The target is a bacterial holo-[acyl-carrier-protein] synthase: MVGVDLVEVGRIRDVASRFGDRFLKRVFTRRELEYCTGRRDPYPHLAARWAAKEAFVKALGAGFGRGIKWKDVELLPGGDRPYLVLSGRASELLGEGRAEVSISHTDSYAVAVVVIFPR

The starting binder is a nanobody: QVQLQESGGGLVQAGGSLRLSCAASGNILIIFTMGWYRQAPGKEREFVASITLLGSTNYADSVKGRFTISRDNAKNTVYLQMNSLKPEDTAVYYCAVDVSTDDDYPEPTLYWGQGTQVTVSS

The site is largely helical. Target Leu24, Leu33, Pro42, Tyr43 and Leu46 offer hydrophobic surface, while Asp21, Lys25, Arg30 and Lys71 supply charge. The nanobody approaches with all three CDR loops and is numbered sequentially, without an antibody scheme. Every change is made in the binder and judged against the parent, the best design so far. All structures and outcomes here are computed, and none comes from an assay.

## Design 1: CDR2 and CDR3

After L54Y, D103M and Y105F, the binder is predicted to show a large loss in affinity. In the parent, Leu54 nestles among target Leu24, Pro42, Tyr43 and Leu46, Tyr105 rests on target Lys25, and Asp103 grazes target Lys71. Tyrosine may be too bulky for the leucine's place, but the variant cannot be positioned reliably, so the cause is unresolved.

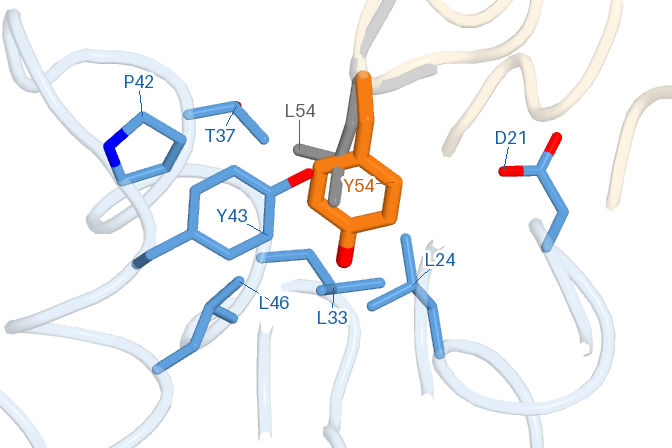
L54Y, laid onto the parent's pose near target Leu24, Pro42, Tyr43 and Leu46, with the old side chain gray, the new one orange and target residues blue. The close-ups each come from a single predicted structure, whose polar contacts are dashed; the text follows the consensus of the predictions, so the two can differ.

## Design 2: CDR1 and CDR3

For the T33I, D102N and Y105F variant, predicted affinity falls sharply. Again no dependable pose emerges. Isoleucine lacks the hydroxyl with which binder Thr33 hydrogen bonds to target Asp21, while Asp102 has no lasting contact to lose. Y105F is common to both designs so far, but is never tested alone.

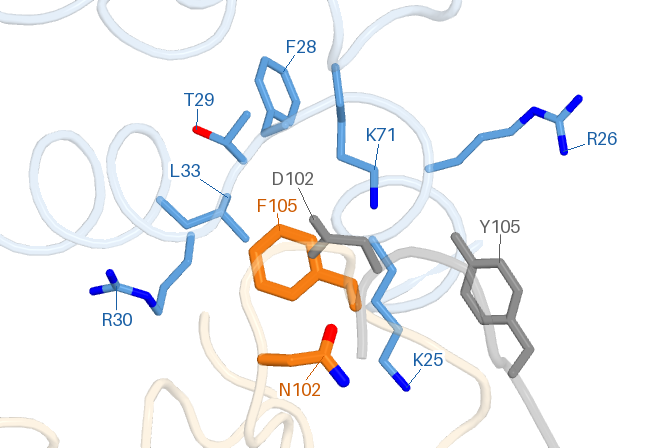
Y105F and D102N, laid onto the parent's pose near target Lys25, Arg30 and Lys71.

## Design 3: Smaller side chains

With T33S, L54V and S100G in place, the binder is expected to underperform the parent. Ser33 preserves the hydrogen bonds to target Asp21, and position 100 stays out of contact. The shorter Val54, however, no longer reaches target Leu46. Binder Leu53 also loses its backbone hydrogen bond to Asp21, and binder Asp98 now lies near that like charge. Any of these could contribute.

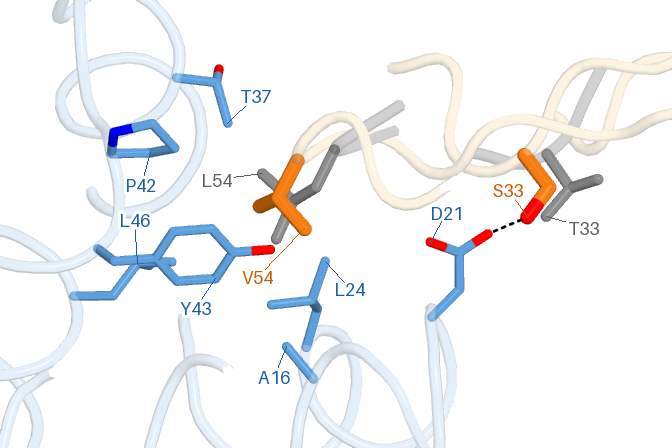
L54V and T33S, with target Asp21, Leu24, Pro42, Tyr43 and Leu46.

## Design 4: Position 52

T52N weakens predicted binding. Thr52 in CDR2 packs against target Asp21, whereas asparagine only brushes it and target Gly20. As in design 3, the Leu53 backbone bond disappears and binder Asp98 sits near Asp21. This single change probably disturbs how the loop settles around the target's carboxylate.

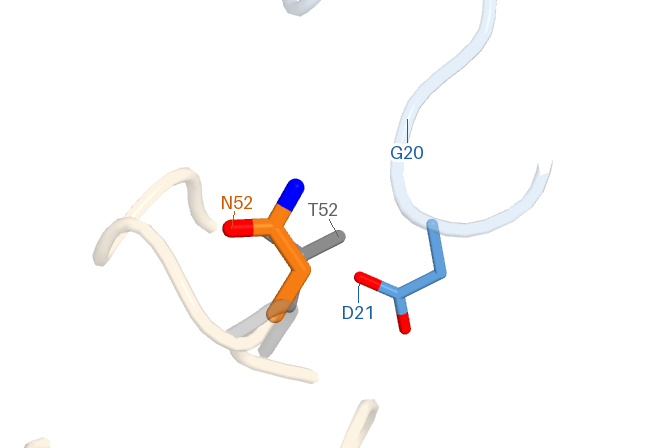
T52N beside target Gly20 and Asp21.

## Design 5: Two branched side chains

After I30V and P106I, the model shows a gain in affinity. Val30 keeps CDR1 against target Arg30 and Leu33 and adds Glu34. Pro106 had no stable contact, but Ile106 packs on target Lys25, as binder Tyr105 ceases to, and forms a backbone hydrogen bond with it. Lysine's long hydrocarbon stem suits such a nonpolar neighbor. The changes cannot be credited separately, and both pass into the new parent.

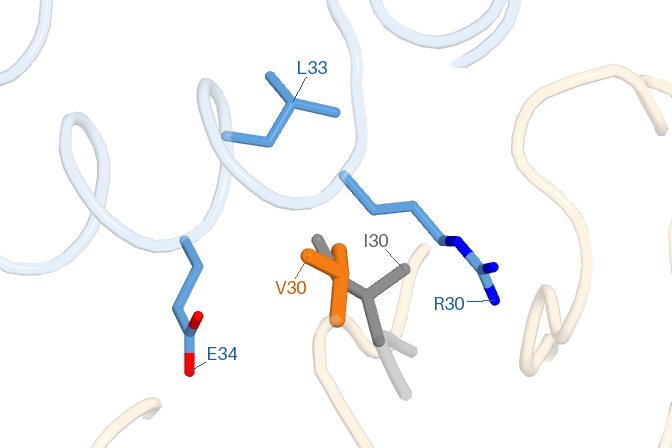
I30V among target Arg30, Leu33 and Glu34.

## Design 6: Moving prolines

For the T52P, I106D and P108Q variant, computed affinity falls steeply. Asp106 gains a salt bridge to target Lys71 but gives up its hold on Lys25. Positions 52 and 108 remain marginal contacts, while in CDR2 Leu53 loses its bond to target Asp21 and Leu54 slips off target Leu46. The new ion pair seems poor compensation.

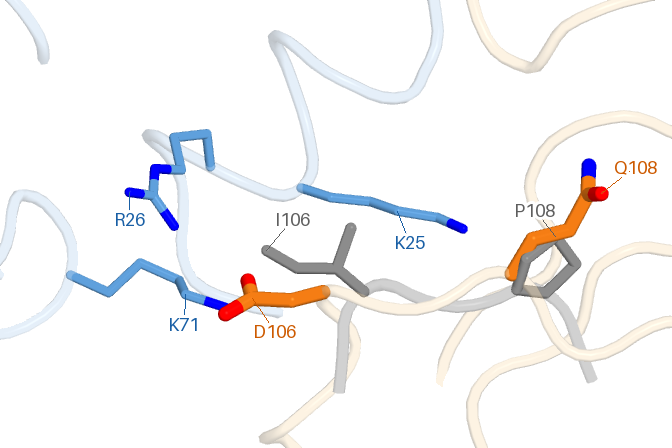
I106D and P108Q, with target Lys25, Arg26 and Lys71.

## Design 7: Positions 52, 101 and 106

With T52Y, T101D and I106Q in place, the modelled binder underperforms the parent. Tyr52 packs on target Gly20 and Asp21, and the Asp101 backbone bonds to target Arg30. Gln106, though, leaves target Lys25, and binder Tyr105 returns there. Losing the isoleucine's contacts plausibly outweighs the additions.

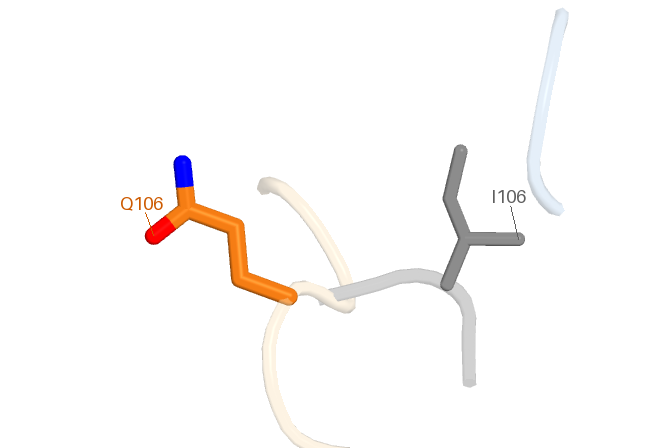
I106Q, with the parent laid onto the new pose and no target residue close enough to draw.

## Design 8: Position 108

P108D is predicted to weaken binding. Pro108 only skims target Lys25, whereas aspartate forms a salt bridge with it. Binder Tyr105 also packs on Lys25 and bonds to the backbone of target Phe28 and Thr29. Yet Ile106 loses both its packing and its hydrogen bond. A new charge pair can evidently come at the cost of a better loop arrangement.

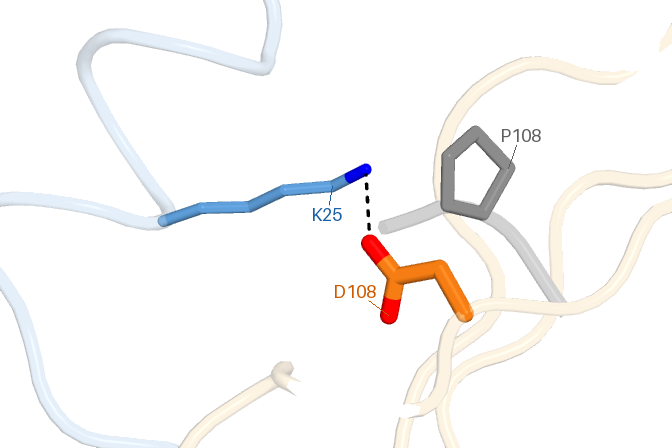
P108D beside target Lys25.

## Design 9: Along CDR3

After T101W, D102E and I106Q, a loss in affinity is predicted. Trp101 spreads over target Thr29, Arg30 and Leu33, Glu102 grazes target Lys25, and binder Asp103 pairs with target Lys71. Against this, binder Val30 comes off Arg30 and Gln106 again finds no stable partner. The large ring may simply displace existing packing.

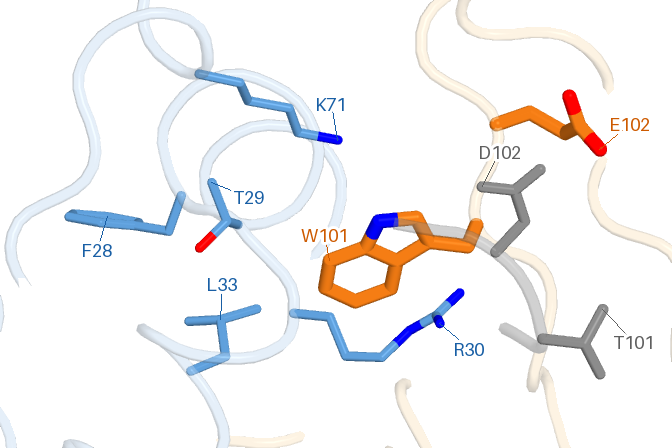
T101W and D102E near target Thr29, Arg30 and Leu33, with the parent laid onto the new pose.

## Design 10: Larger side chains

For the L29Y, V30M and T52Y variant, expected affinity drops a long way. Tyr29 still lies on target Arg30 and Tyr52 meets target Gly20 and Asp21, but Met30 loses target Glu34. The whole binder shifts, pulling Ile106 off target Lys25. The combined bulk may prevent the loops from seating together.

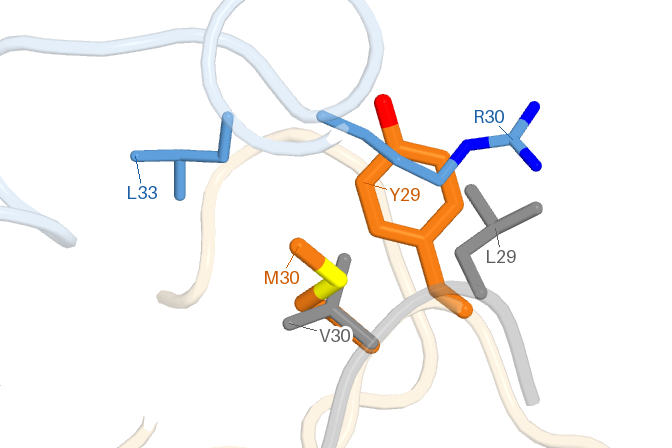
V30M and L29Y near target Arg30 and Leu33, with the parent laid onto the new pose.

## Design 11: Position 100

With S100P in place, the binder is predicted to outbind the parent. The contacts do not explain this: the Ser100 backbone bonds to target Arg30 in the parent, and proline makes only glancing contact. Its ring restricts the backbone and may hold CDR3 in a useful shape. This design becomes the parent.

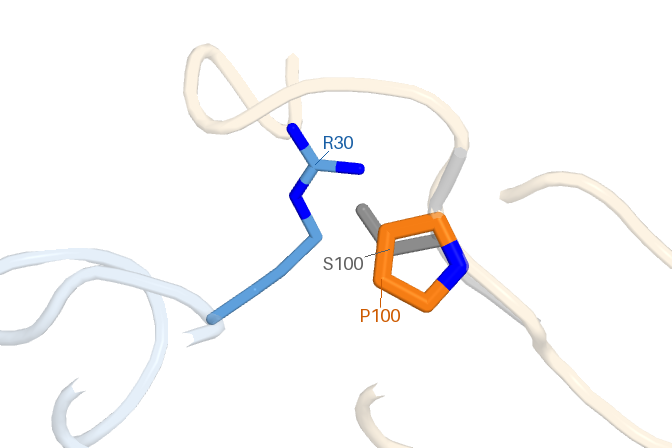
S100P beside target Arg30.

## Design 12: Three added charges

T33K, T101D and Y105K together strengthen predicted binding. Lys33 keeps the backbone bond to target Asp21 but loses threonine's side-chain bond. Position 101 retains its backbone bond to target Arg30, and position 105 remains at the fringe of target Lys25. No contact is gained, so broader charge complementarity, with Lys33 near Asp21 and Asp101 near Arg30, is only a possible explanation. All three changes are carried forward.

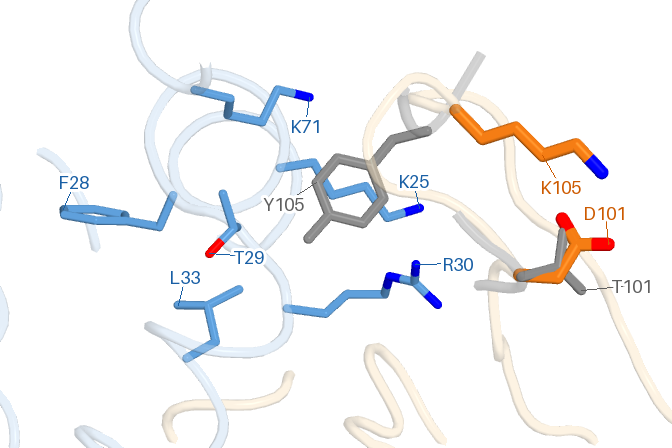
Y105K and T101D, with target Lys25, Thr29, Arg30 and Lys71.

## Design 13: Position 105

After K105L, the model shows parity in affinity with the parent. Both side chains hardly reach target Lys25, so the charge here seems to matter little. Lys105 stays.

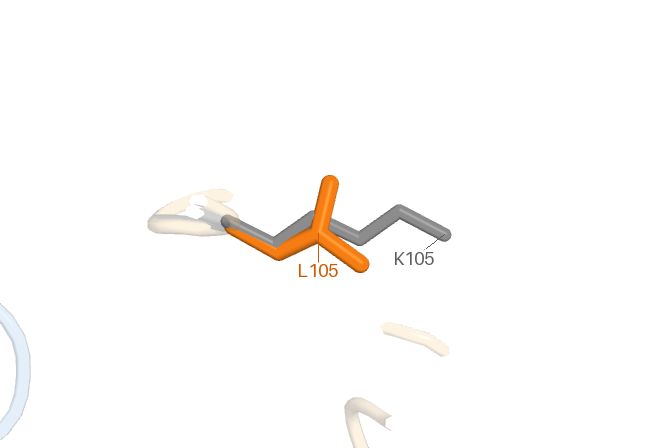
K105L, with no target residue close enough to draw.

## Design 14: Positions 52, 103 and 104

For the T52V, D103P and D104L variant, predicted affinity falls heavily. In the current parent, Asp103 packs on target Thr29 and Arg30, engages Arg30 through a salt bridge and a hydrogen bond, and bonds through its own backbone to target Lys71. Proline retains only the last of these. Binder Asp101 also loses Arg30, and binder Asp98 nears target Asp21. Positions 52 and 104 keep their contacts, making Asp103 the likeliest source of the loss.

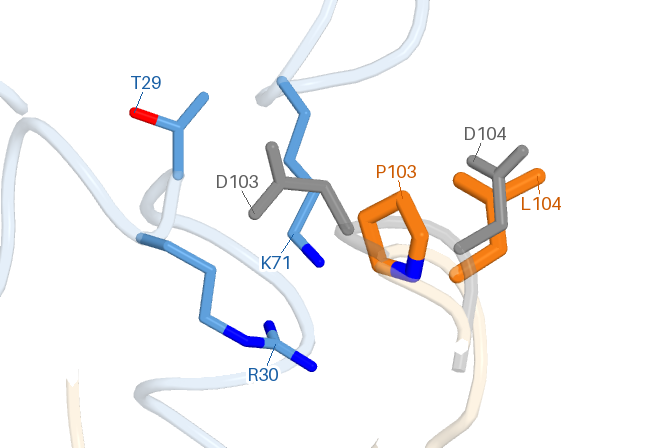
D103P and D104L, with target Thr29, Arg30 and Lys71.

## Design 15: Position 33

With K33R in place, the binder is expected to match the parent. Arginine preserves both the positive charge and the backbone bond to target Asp21, so the two appear interchangeable. The parent keeps Lys33.

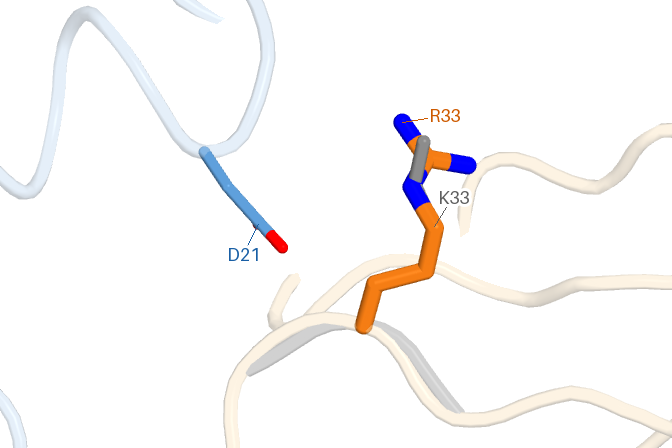
K33R beside target Asp21.

## Design 16: Relocating acidic residues

T52D, D101G and D102N leave computed binding essentially unchanged. Asp52 trades packing on target Asp21 for a like-charge approach, with no evident net penalty. Gly101 still bonds to target Arg30 through its backbone, and position 102 stays peripheral. The Asp101 side chain therefore looks dispensable, although opposing effects could cancel. The parent is retained.

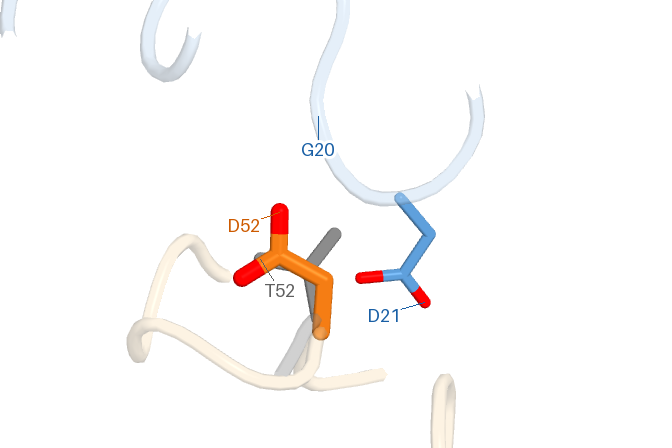
T52D beside target Gly20 and Asp21.

## Design 17: Positions 29, 32 and 102

After L29Y, F32R and D102Q, a large loss in affinity is predicted. The parent's Phe32 lies across target Asp21, Lys25 and Leu33, and Leu29 rests on target Arg30. The variant docks differently, with Arg32 at target Ile68 and Trp70, and Tyr29 and Gln102 skimming target Arg22. A positive charge is plausibly a poor substitute for an aromatic ring between a lysine and a leucine.

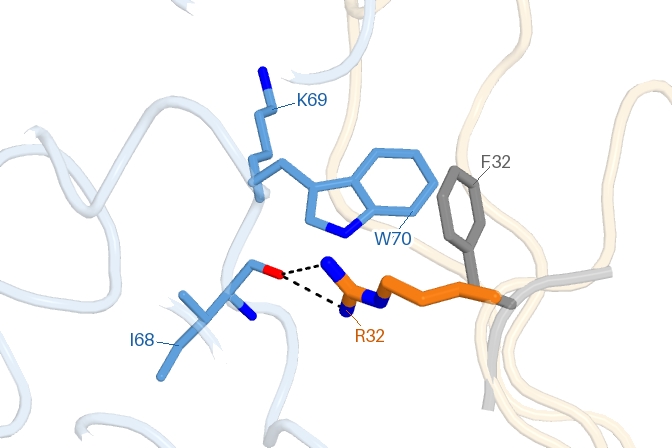
F32R near target Ile68, Lys69 and Trp70, with the parent laid onto the new pose.

## Design 18: Positions 29, 98 and 103

For the L29H, D98L and D103Q variant, modelled affinity falls far below the parent's. The salt bridges from Asp98 to target Lys25 and from Asp103 to target Arg30 vanish, along with Leu29's packing. The binder adopts another pose, in which the new residues only brush target Phe19, Phe64 and Arg26. The acids probably help orient CDR3, though their shares cannot be separated.

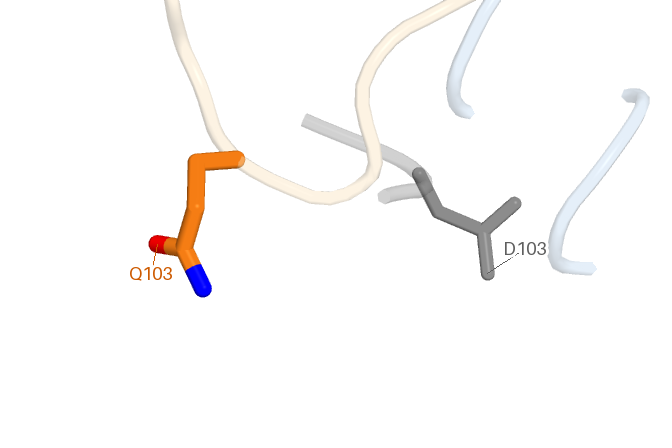
D103Q, with the parent laid onto the new pose and no target residue close enough to draw.

## What the target asks of a binder

Design 12 is the best overall, with a confidently modelled interface and far stronger predicted binding than the start. It carries I30V, T33K, S100P, T101D, Y105K and P106I.

Its sequence is: QVQLQESGGGLVQAGGSLRLSCAASGNILVIFKMGWYRQAPGKEREFVASITLLGSTNYADSVKGRFTISRDNAKNTVYLQMNSLKPEDTAVYYCAVDVPDDDDKIEPTLYWGQGTQVTVSS

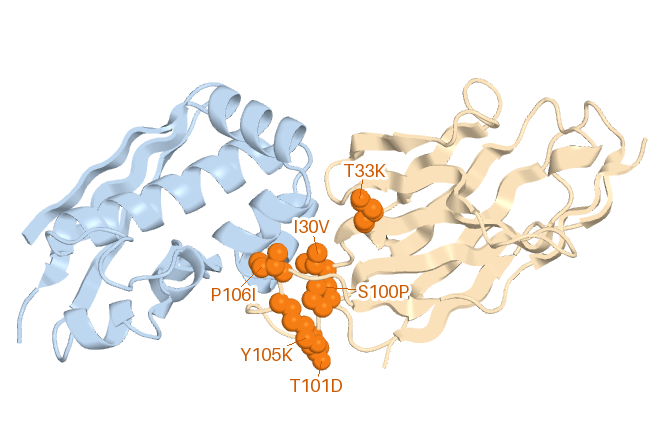
The final complex, with the target pale blue, the binder pale orange and side chains that differ from the start as orange spheres.

The predictions favor hydrophobic packing along the target's helices. Binder Leu29 and Val30 cover target Arg30, Phe32 spans target Asp21, Lys25 and Leu33, and Leu53 and Leu54 sit against the patch around target Leu24. In CDR3 they favor nonpolar Ile106 on target Lys25, proline at 100, and the acids Asp98 and Asp103 opposite target Lys25 and Arg30.

Target Asp21 is met by backbone hydrogen bonds from binder positions 33 and 53, with lysine or arginine serving equally at 33 and threonine a safe choice at 52. Positions 101, 102 and 105 appear more tolerant.

The predictions argue against asparagine at 52 and aspartate at 108 and, on evidence from combined changes, against polar residues at 106, extra bulk in CDR1 and replacing Leu54 or Asp103. Above all, they disfavor new contacts gained at the expense of the packing and backbone bonds already in place.